# Interface mutations in a minibinder against an HU domain-containing protein

The target was an HU domain-containing protein from Chloroflexota.

Target sequence: MARIMQAVRDYGPKVKLNPTAQLEQVADWMAMRTGLNKSEIQMVLQETNEAILYFNSQGTPVKLPGVGTFTPSVSREGTFKINFRADAGLKKRINAGDAYSGQMINKNRIGLDNAGYKELWDADHADDPLDV

Starting minibinder: HKTKDQQLEDTMIKVFKESGATDPDEFRDKVLDYLKNNGMDDLAEFAEKESDDVWSILFYLLLQ

The two are predicted to dock like this:
């Protein structure tokens, strides 16, 4: 029998990503909004990684208000990881009203439950029904 | 004999029950950490390739 993961992969809603905005595009956007020099903005953004590494390497989390928090952790095997969690305010704002304006795949399937996925999957896979 | 999809889903159920993750990002991190810490590197690689949308949907289906 098929597993729910397969149905979610085929029928679930997804963001359809645009090409990644590169550092220069971000610096351009910020310069237009602030009137600051683009090259100086770019330099500050490039140096942000050094600040995060400096503090995280000492066991100190870095919180950038309105952006998120970078926190160090270590695996059982001794491998260090820098974890990023987006600020709760950003998460809330992207979900407000009509804030998301990008494209989606399977948008009409938002909120579908296990039974709904089974119905869609089984209709297309009569010989391999979904196990929910 | 289990497929990688079956193994990963079983791991997700186990980690969901044991970890108390509160959002899909935390859940994904905990599943991946579990797999790597238990030497299941092939399955961890398979899981890392899965889209964030699928992780989110599966997490919320487990909450129901």
């Amino acid at each position: 029998m098929a597993r729910i993961m397969q149905a979610v992969r085929d029928y679930g809603p997804k963001v359809k990503l645009n090409p990644t905005a590169q550092l220069e595009q971000v610096a351009d956007w910020m310069a237009m909004r602030t009137g600051l020099n683009k090259s100086e903005i770019q330099m500050v953004l490039q140096e942000t990684n050094e600040a995060i590494l400096y503090f995280n390497s000492q066991g100190t989390p870095v919180k950038l208000p309105g952006v998120g928090t970078f926190t160090p952790s270590v695996s059982r095997e001794g491998t260090f990881k820098i974890n990023f969690r987006a600020d709760a305010g950003l998460k809330k704002r992207i979900n407000a009203g009509d804030a998301y304006s990008g494209q989606m795949i399977n948008k009409n399937r938002i909120g579908l439950d296990n039974a709904g996925y089974k119905e869609l999957w089984d209709a297309d896979h009569a010989d391999d029904p979904l196990d929910v | 004999h289990k497929t990688k999809d079956q193994q990963l889903e079983d791991t997700m159920i186990k980690v969901f029950k044991e970890s108390g993750a509160t959002d899909p990002d935390e859940f994904r991190d905990k599943v991946l950490d579990y797999l790597k810490n238990n030497g299941m590197d092939d399955l961890a690689e398979f899981a890392e390739k899965e889209s964030d949308d699928v992780w989110s949907i599966l997490f919320y289906l487990l909450l129901q």

All structures, and all judgments of whether a mutation strengthened, weakened or maintained binding, were computed rather than measured.

## Helix 1 and the surrounding contacts

Trial 1 changed binder glutamine 6 to valine and glutamate 9 to aspartate. Both original residues lay against target Arg3, with Glu9 forming a salt bridge to it and also touching Ile4. The pair was predicted to be harmless but no improvement, so the starting design remained the incumbent. Both replacements still met Arg3, and the shorter acid kept the salt bridge, which may explain the tolerance.

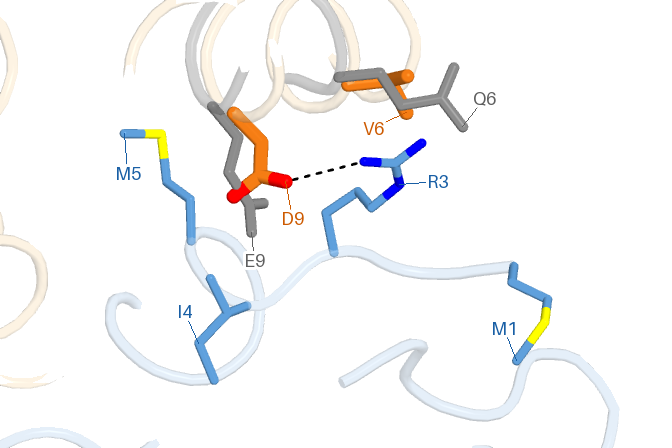
Glutamine 6 to valine and glutamate 9 to aspartate, with old side chains gray, new ones orange, and target Met1, Arg3, Ile4 and Met5 blue. Throughout, dashed lines are the polar contacts of just the one model drawn; the text follows the consensus of the predictions, so the two can differ.

Trial 2 changed aspartate 5 to asparagine and isoleucine 57 to leucine. Asp5 had paired with target Arg9, while Ile57 rested on target Val8, Gly12, Pro13 and Tyr117. The variant scored far below the incumbent and could not be placed reliably on the target. Either the lost charge or the altered branching could have been responsible.

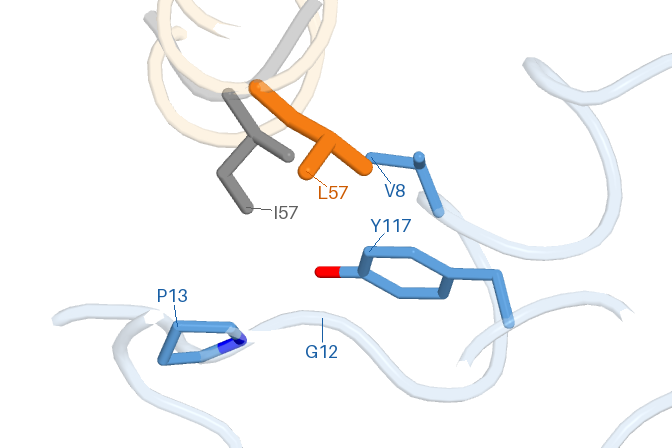
Isoleucine 57 to leucine, overlaid on the incumbent's pose beside target Val8, Pro13 and Tyr117.

In trial 3, aspartate 10 to threonine accompanied leucine 58 to tyrosine. Asp10 had formed a salt bridge with target Arg3, and Leu58 had contacted target Met5 and Val8. Binding was predicted to be much worse. No dependable complex emerged, perhaps because the ring crowded a site suited to leucine or because the salt bridge was removed.

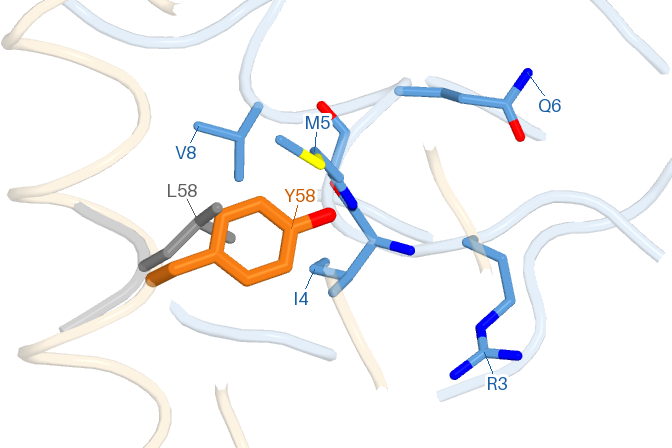
Leucine 58 to tyrosine, overlaid on the incumbent's pose near target Ile4, Met5 and Val8.

Trial 4 changed asparagine 37 to arginine and glutamate 50 to glycine. Asn37 had hydrogen-bonded through its backbone to target Arg76, and Glu50 had paired with target Arg9. These mutations were expected to hurt severely, and the binding geometry became uncertain. Adding a positive charge beside one arginine while removing an acid from another was plausibly unfavorable.

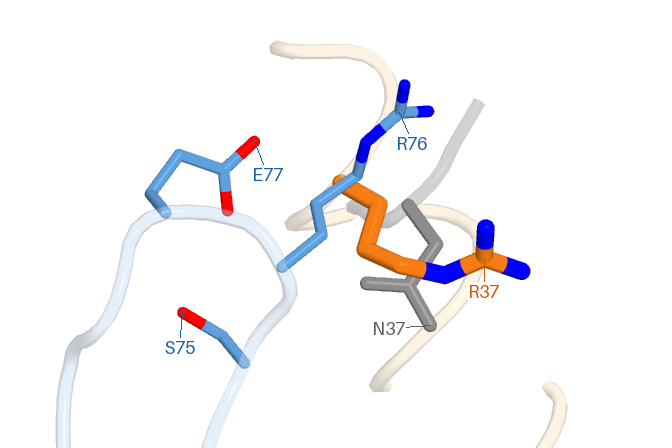
Asparagine 37 to arginine, with target Ser75, Arg76 and Glu77.

## Helix 4, its preceding loop and the target's N-terminus

Trial 5 changed isoleucine 57 to threonine and leucine 61 to phenylalanine. Ile57 had covered the patch around target Val8, and Leu61 had touched target Ile4, Asp113 and Tyr117. The variant scored above the incumbent and replaced it. Thr57 retained target Val8 and Tyr117, while Phe61 reached Ile4, Asn114, Tyr117 and Leu130 and made a backbone hydrogen bond to Asn114. The ring may have filled this largely hydrophobic site better, although neither mutation was tested alone.

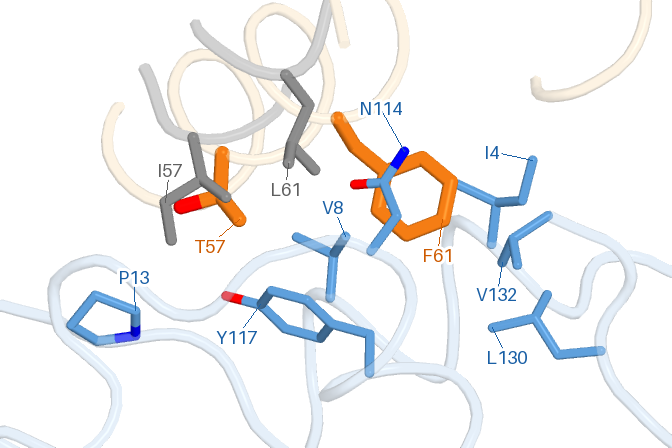
Isoleucine 57 to threonine and leucine 61 to phenylalanine, with target Ile4, Val8, Asn114, Tyr117 and Leu130.

Trial 6 combined glutamine 6 to glutamate with serine 51 to glutamine. Binder Gln6 by now hydrogen-bonded to the backbone of target Met1 and Ala2, whereas Ser51 had no stable partner. The pair was predicted to be helpful and was carried forward. Glu6 stayed against Met1 and Ala2 without those bonds, and Gln51 bonded to the backbone of target Val15. Glutamine's longer reach, or an acid near the target's amino terminus, could account for the gain.

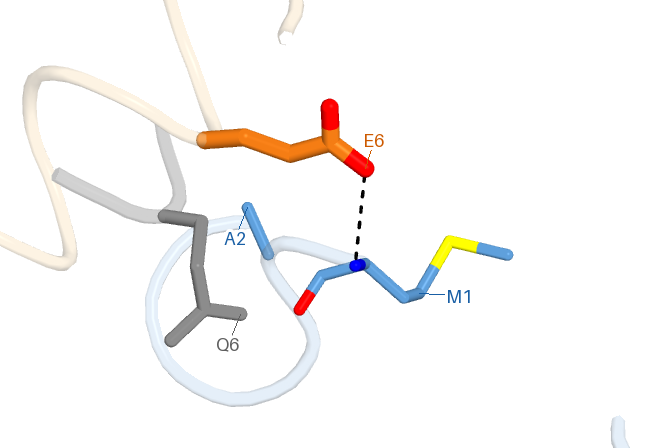
Glutamine 6 to glutamate, beside target Met1 and Ala2.

Trial 7 changed glutamate 50 to tyrosine and glutamine 64 to lysine. Glu50 had paired with target Arg9, while Gln64 touched target Asp113 and hydrogen-bonded to the Asn114 backbone. The variant was predicted to bind worse. Tyr50 contacted target Met5 and hydrogen-bonded to Arg9, but Lys64 only grazed Asn114. The new contacts apparently did not repay the lost salt bridge and backbone bond.

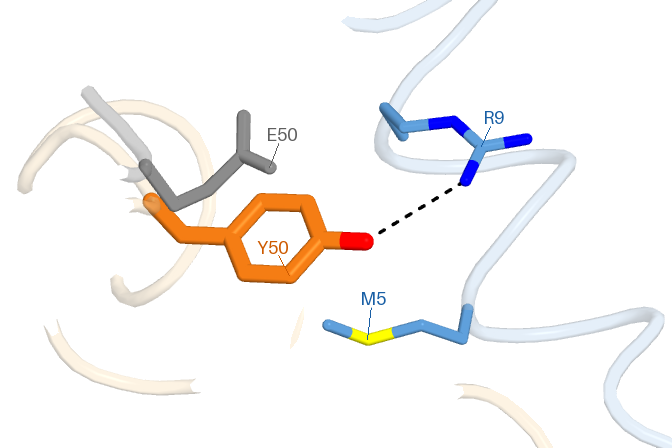
Glutamate 50 to tyrosine, with target Met5 and Arg9.

Trial 8 changed glutamate 9 to arginine and aspartate 29 to threonine. In the incumbent, Glu9 hydrogen-bonded to the backbone of target Ile4 and Met5, and Asp29 scarcely reached target Lys81. The mutations were predicted to be very harmful, leaving no well-defined complex. Glu9 probably capped the exposed amides at the start of the target's first helix, a role arginine cannot fill.

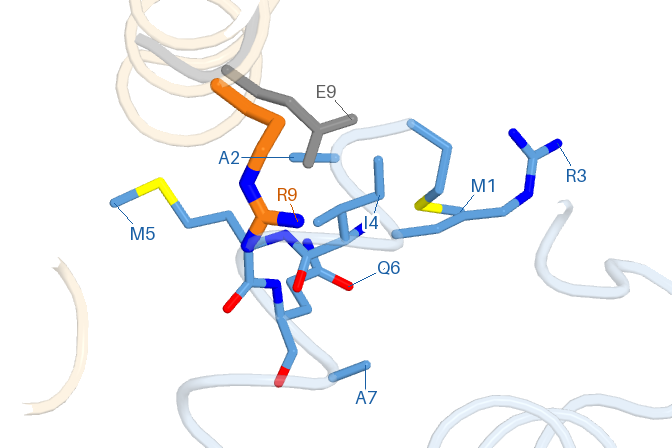
Glutamate 9 to arginine, overlaid on the incumbent's pose along target Met1 through Ala7.

Trial 9 paired glutamate 9 to aspartate with phenylalanine 61 to threonine. Glu9 had held the same backbone groups, and Phe61 had sat among target Ile4, Val8, Asn114, Tyr117 and Leu130. This design scored far below the incumbent and had no trustworthy placement. Aspartate's earlier tolerance pointed toward Thr61 as the cause, but Glu9 had changed partners since trial 1, so shortening it may also have mattered.

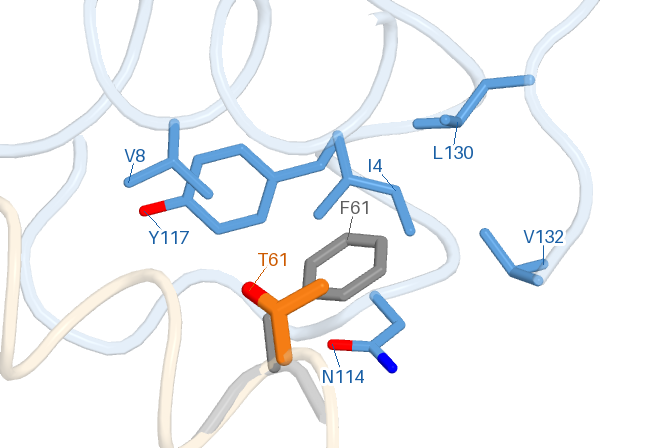
Phenylalanine 61 to threonine, overlaid on the incumbent's pose among target Ile4, Asn114, Tyr117 and Leu130.

Trial 10 changed aspartate 52 to tyrosine and valine 54 to asparagine. Asp52 had no persistent target contact, and Val54 leaned on target Lys14. The variant was predicted to bind better and became the incumbent. Asn54 lay against target Val8 and Arg9, Tyr52 remained unengaged, and binder Asp33 gained a salt bridge to target Lys81. A small shift in the binder's seating may have contributed, but the contacts did not single out either mutation.

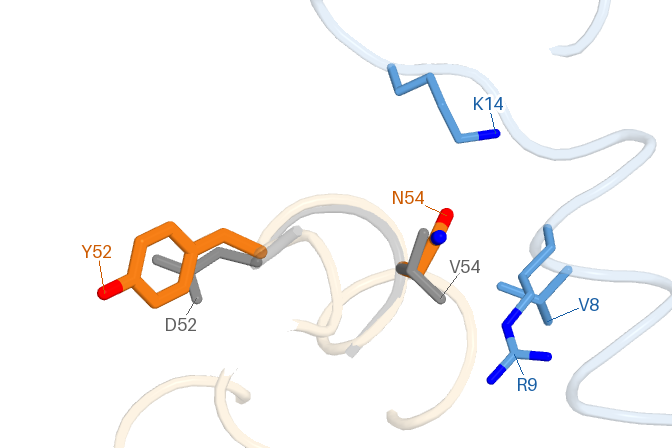
Aspartate 52 to tyrosine and valine 54 to asparagine, with target Val8, Arg9 and Lys14.

## The surface around target Ile4 and Tyr117

Trial 11 changed glutamate 50 to leucine and phenylalanine 61 to isoleucine. Glu50 had paired with target Arg9, and Phe61 now touched target Ile4, Asn114, Tyr117, Leu130 and Val132. The pair was expected to hurt greatly. Both replacements made only glancing contacts, suggesting that the design suffered from losing a salt bridge and the ring's packing together.

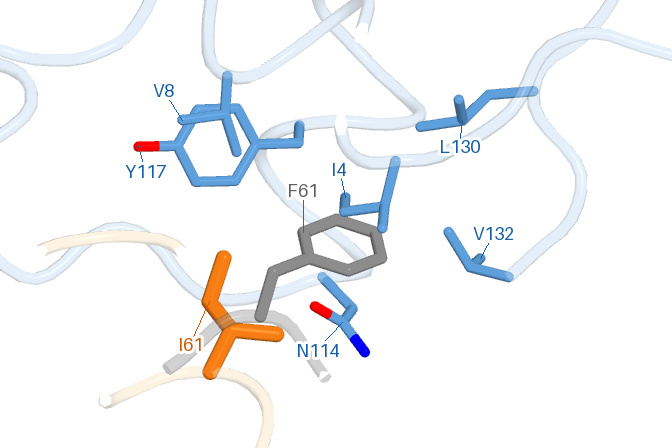
Phenylalanine 61 to isoleucine, with target Ile4, Val8, Asn114 and Tyr117.

Trial 12 changed phenylalanine 61 to leucine and leucine 62 to phenylalanine. Phe61 had occupied the same site, while Leu62 only brushed target Ile4. The swap was predicted to be harmless, scoring about level with the incumbent, which was retained. Leu61 contacted target Ile4, Asp113 and Tyr117, and Phe62 stayed peripheral. Leucine thus seemed an adequate hydrophobic substitute in this setting.

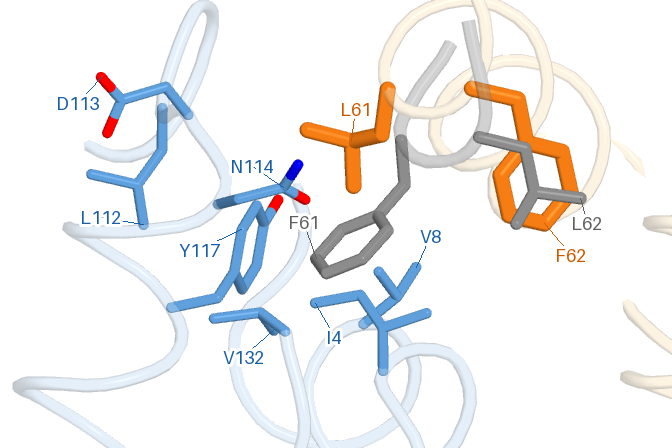
Phenylalanine 61 to leucine and leucine 62 to phenylalanine, near target Ile4, Asp113 and Tyr117.

In trial 13, aspartate 33 to tyrosine accompanied leucine 58 to alanine. Asp33 had paired with target Lys81, and Leu58 had rested on target Ile4 and Met5. The variant was predicted to bind far worse, with no reliable orientation. A gap left by alanine, the missing salt bridge, or both could explain this.

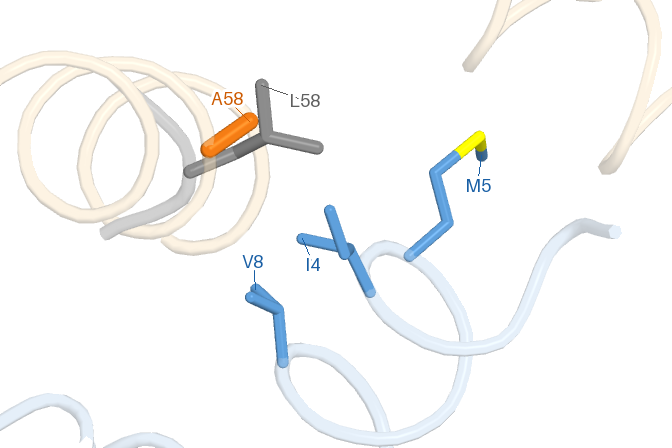
Leucine 58 to alanine, overlaid on the incumbent's pose beside target Ile4, Met5 and Val8.

Trial 14 changed threonine 57 to isoleucine and phenylalanine 61 to leucine, restoring the starting residues. Thr57 had touched target Val8 and Tyr117, and Phe61 had extended to target Leu130 and Val132. The reversion scored below the incumbent. Ile57 regained target Gly12 and Pro13, but Leu61 fell short of Leu130 and Val132, and binder Gln64 lost hold of target Asn114. Because Leu61 was tolerated in trial 12, position 57 may have contributed, or Phe62 may have compensated there.

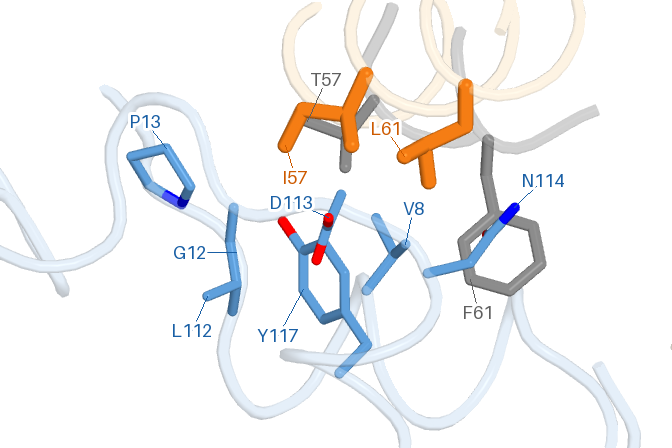
Threonine 57 to isoleucine and phenylalanine 61 to leucine, with target Val8, Pro13, Asn114 and Tyr117.

Trial 15 changed glutamine 51 to glycine and phenylalanine 61 to isoleucine. Gln51 by then only skirted target Lys14 and Val15, while Phe61 filled the site beside target Tyr117. The combination was predicted to be strongly harmful and gave no credible complex. Together with trials 9 and 11, this suggested that β-branched side chains fit poorly at helical position 61, though glycine may also have loosened the loop.

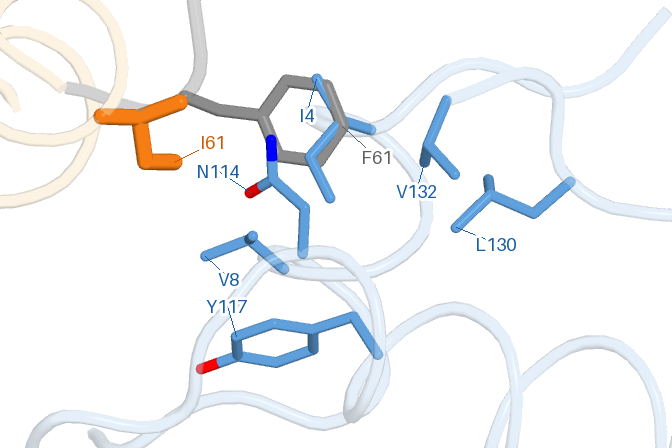
Phenylalanine 61 to isoleucine, among target Ile4, Tyr117, Leu130 and Val132.

Trial 16 changed glutamate 9 to tryptophan and phenylalanine 61 to glutamate. Glu9 had bonded to the backbone of target Ile4 and Met5, and Phe61 had lain against target Ile4, Tyr117 and their neighbors. The variant scored far below the incumbent, and its position on the target was unresolved. Tryptophan presumably could not accept the backbone hydrogen bonds, while glutamate brought charge into a mostly nonpolar site.

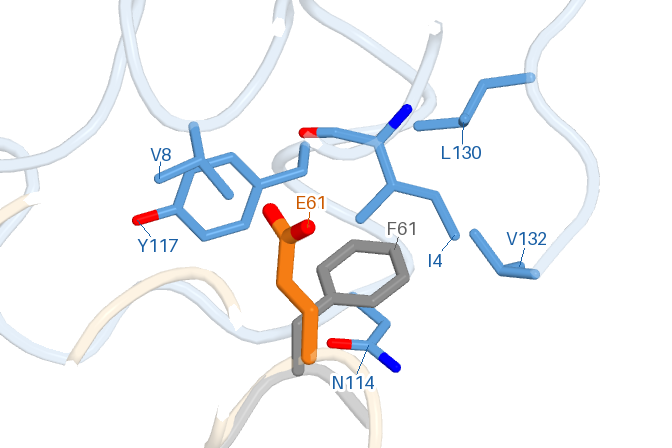
Phenylalanine 61 to glutamate, overlaid on the incumbent's pose among target Ile4, Tyr117, Leu130 and Val132.

## The interface as a whole

The best design came from trial 10 and was predicted to bind far better than the start, with a confidently modelled interface. It carried the new residues Glu6, Gln51, Tyr52, Asn54, Thr57 and Phe61.

Final sequence: HKTKDEQLEDTMIKVFKESGATDPDEFRDKVLDYLKNNGMDDLAEFAEKEQYDNWSTLFYFLLQ

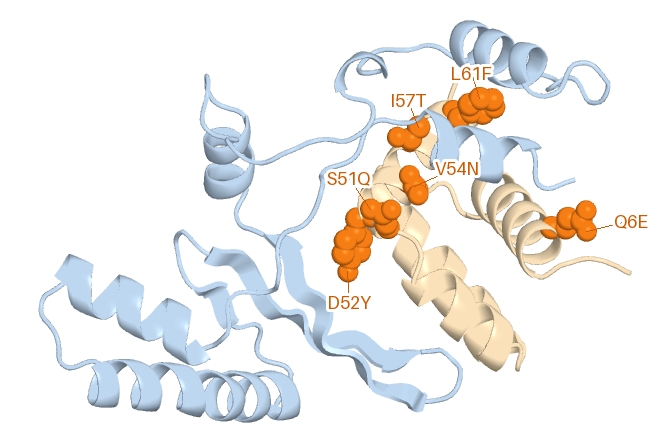
The final complex, with the target pale blue, the binder pale orange and side chains that differ from the start as orange spheres.

Because mutations came in pairs, preferences at single positions remained inferences. The predictions favored a hydrophobic center, with binder Leu8, Met12 and Leu58 around target Met5, and Phe61 against target Ile4, Tyr117, Leu130 and Val132. Leucine was a conditional alternative at position 61, and the small polar Asn54 and Thr57 suited the surface at target Val8. Around this center, the models favored Glu9 accepting hydrogen bonds from the target backbone, Gln64 engaging target Asn114, and acids facing target Arg9 (positions 5 and 50) and Lys81 (position 33). They disfavored designs that removed those acids or placed arginine or tryptophan at 9, alanine or tyrosine at 58, or a β-branched or acidic residue at 61.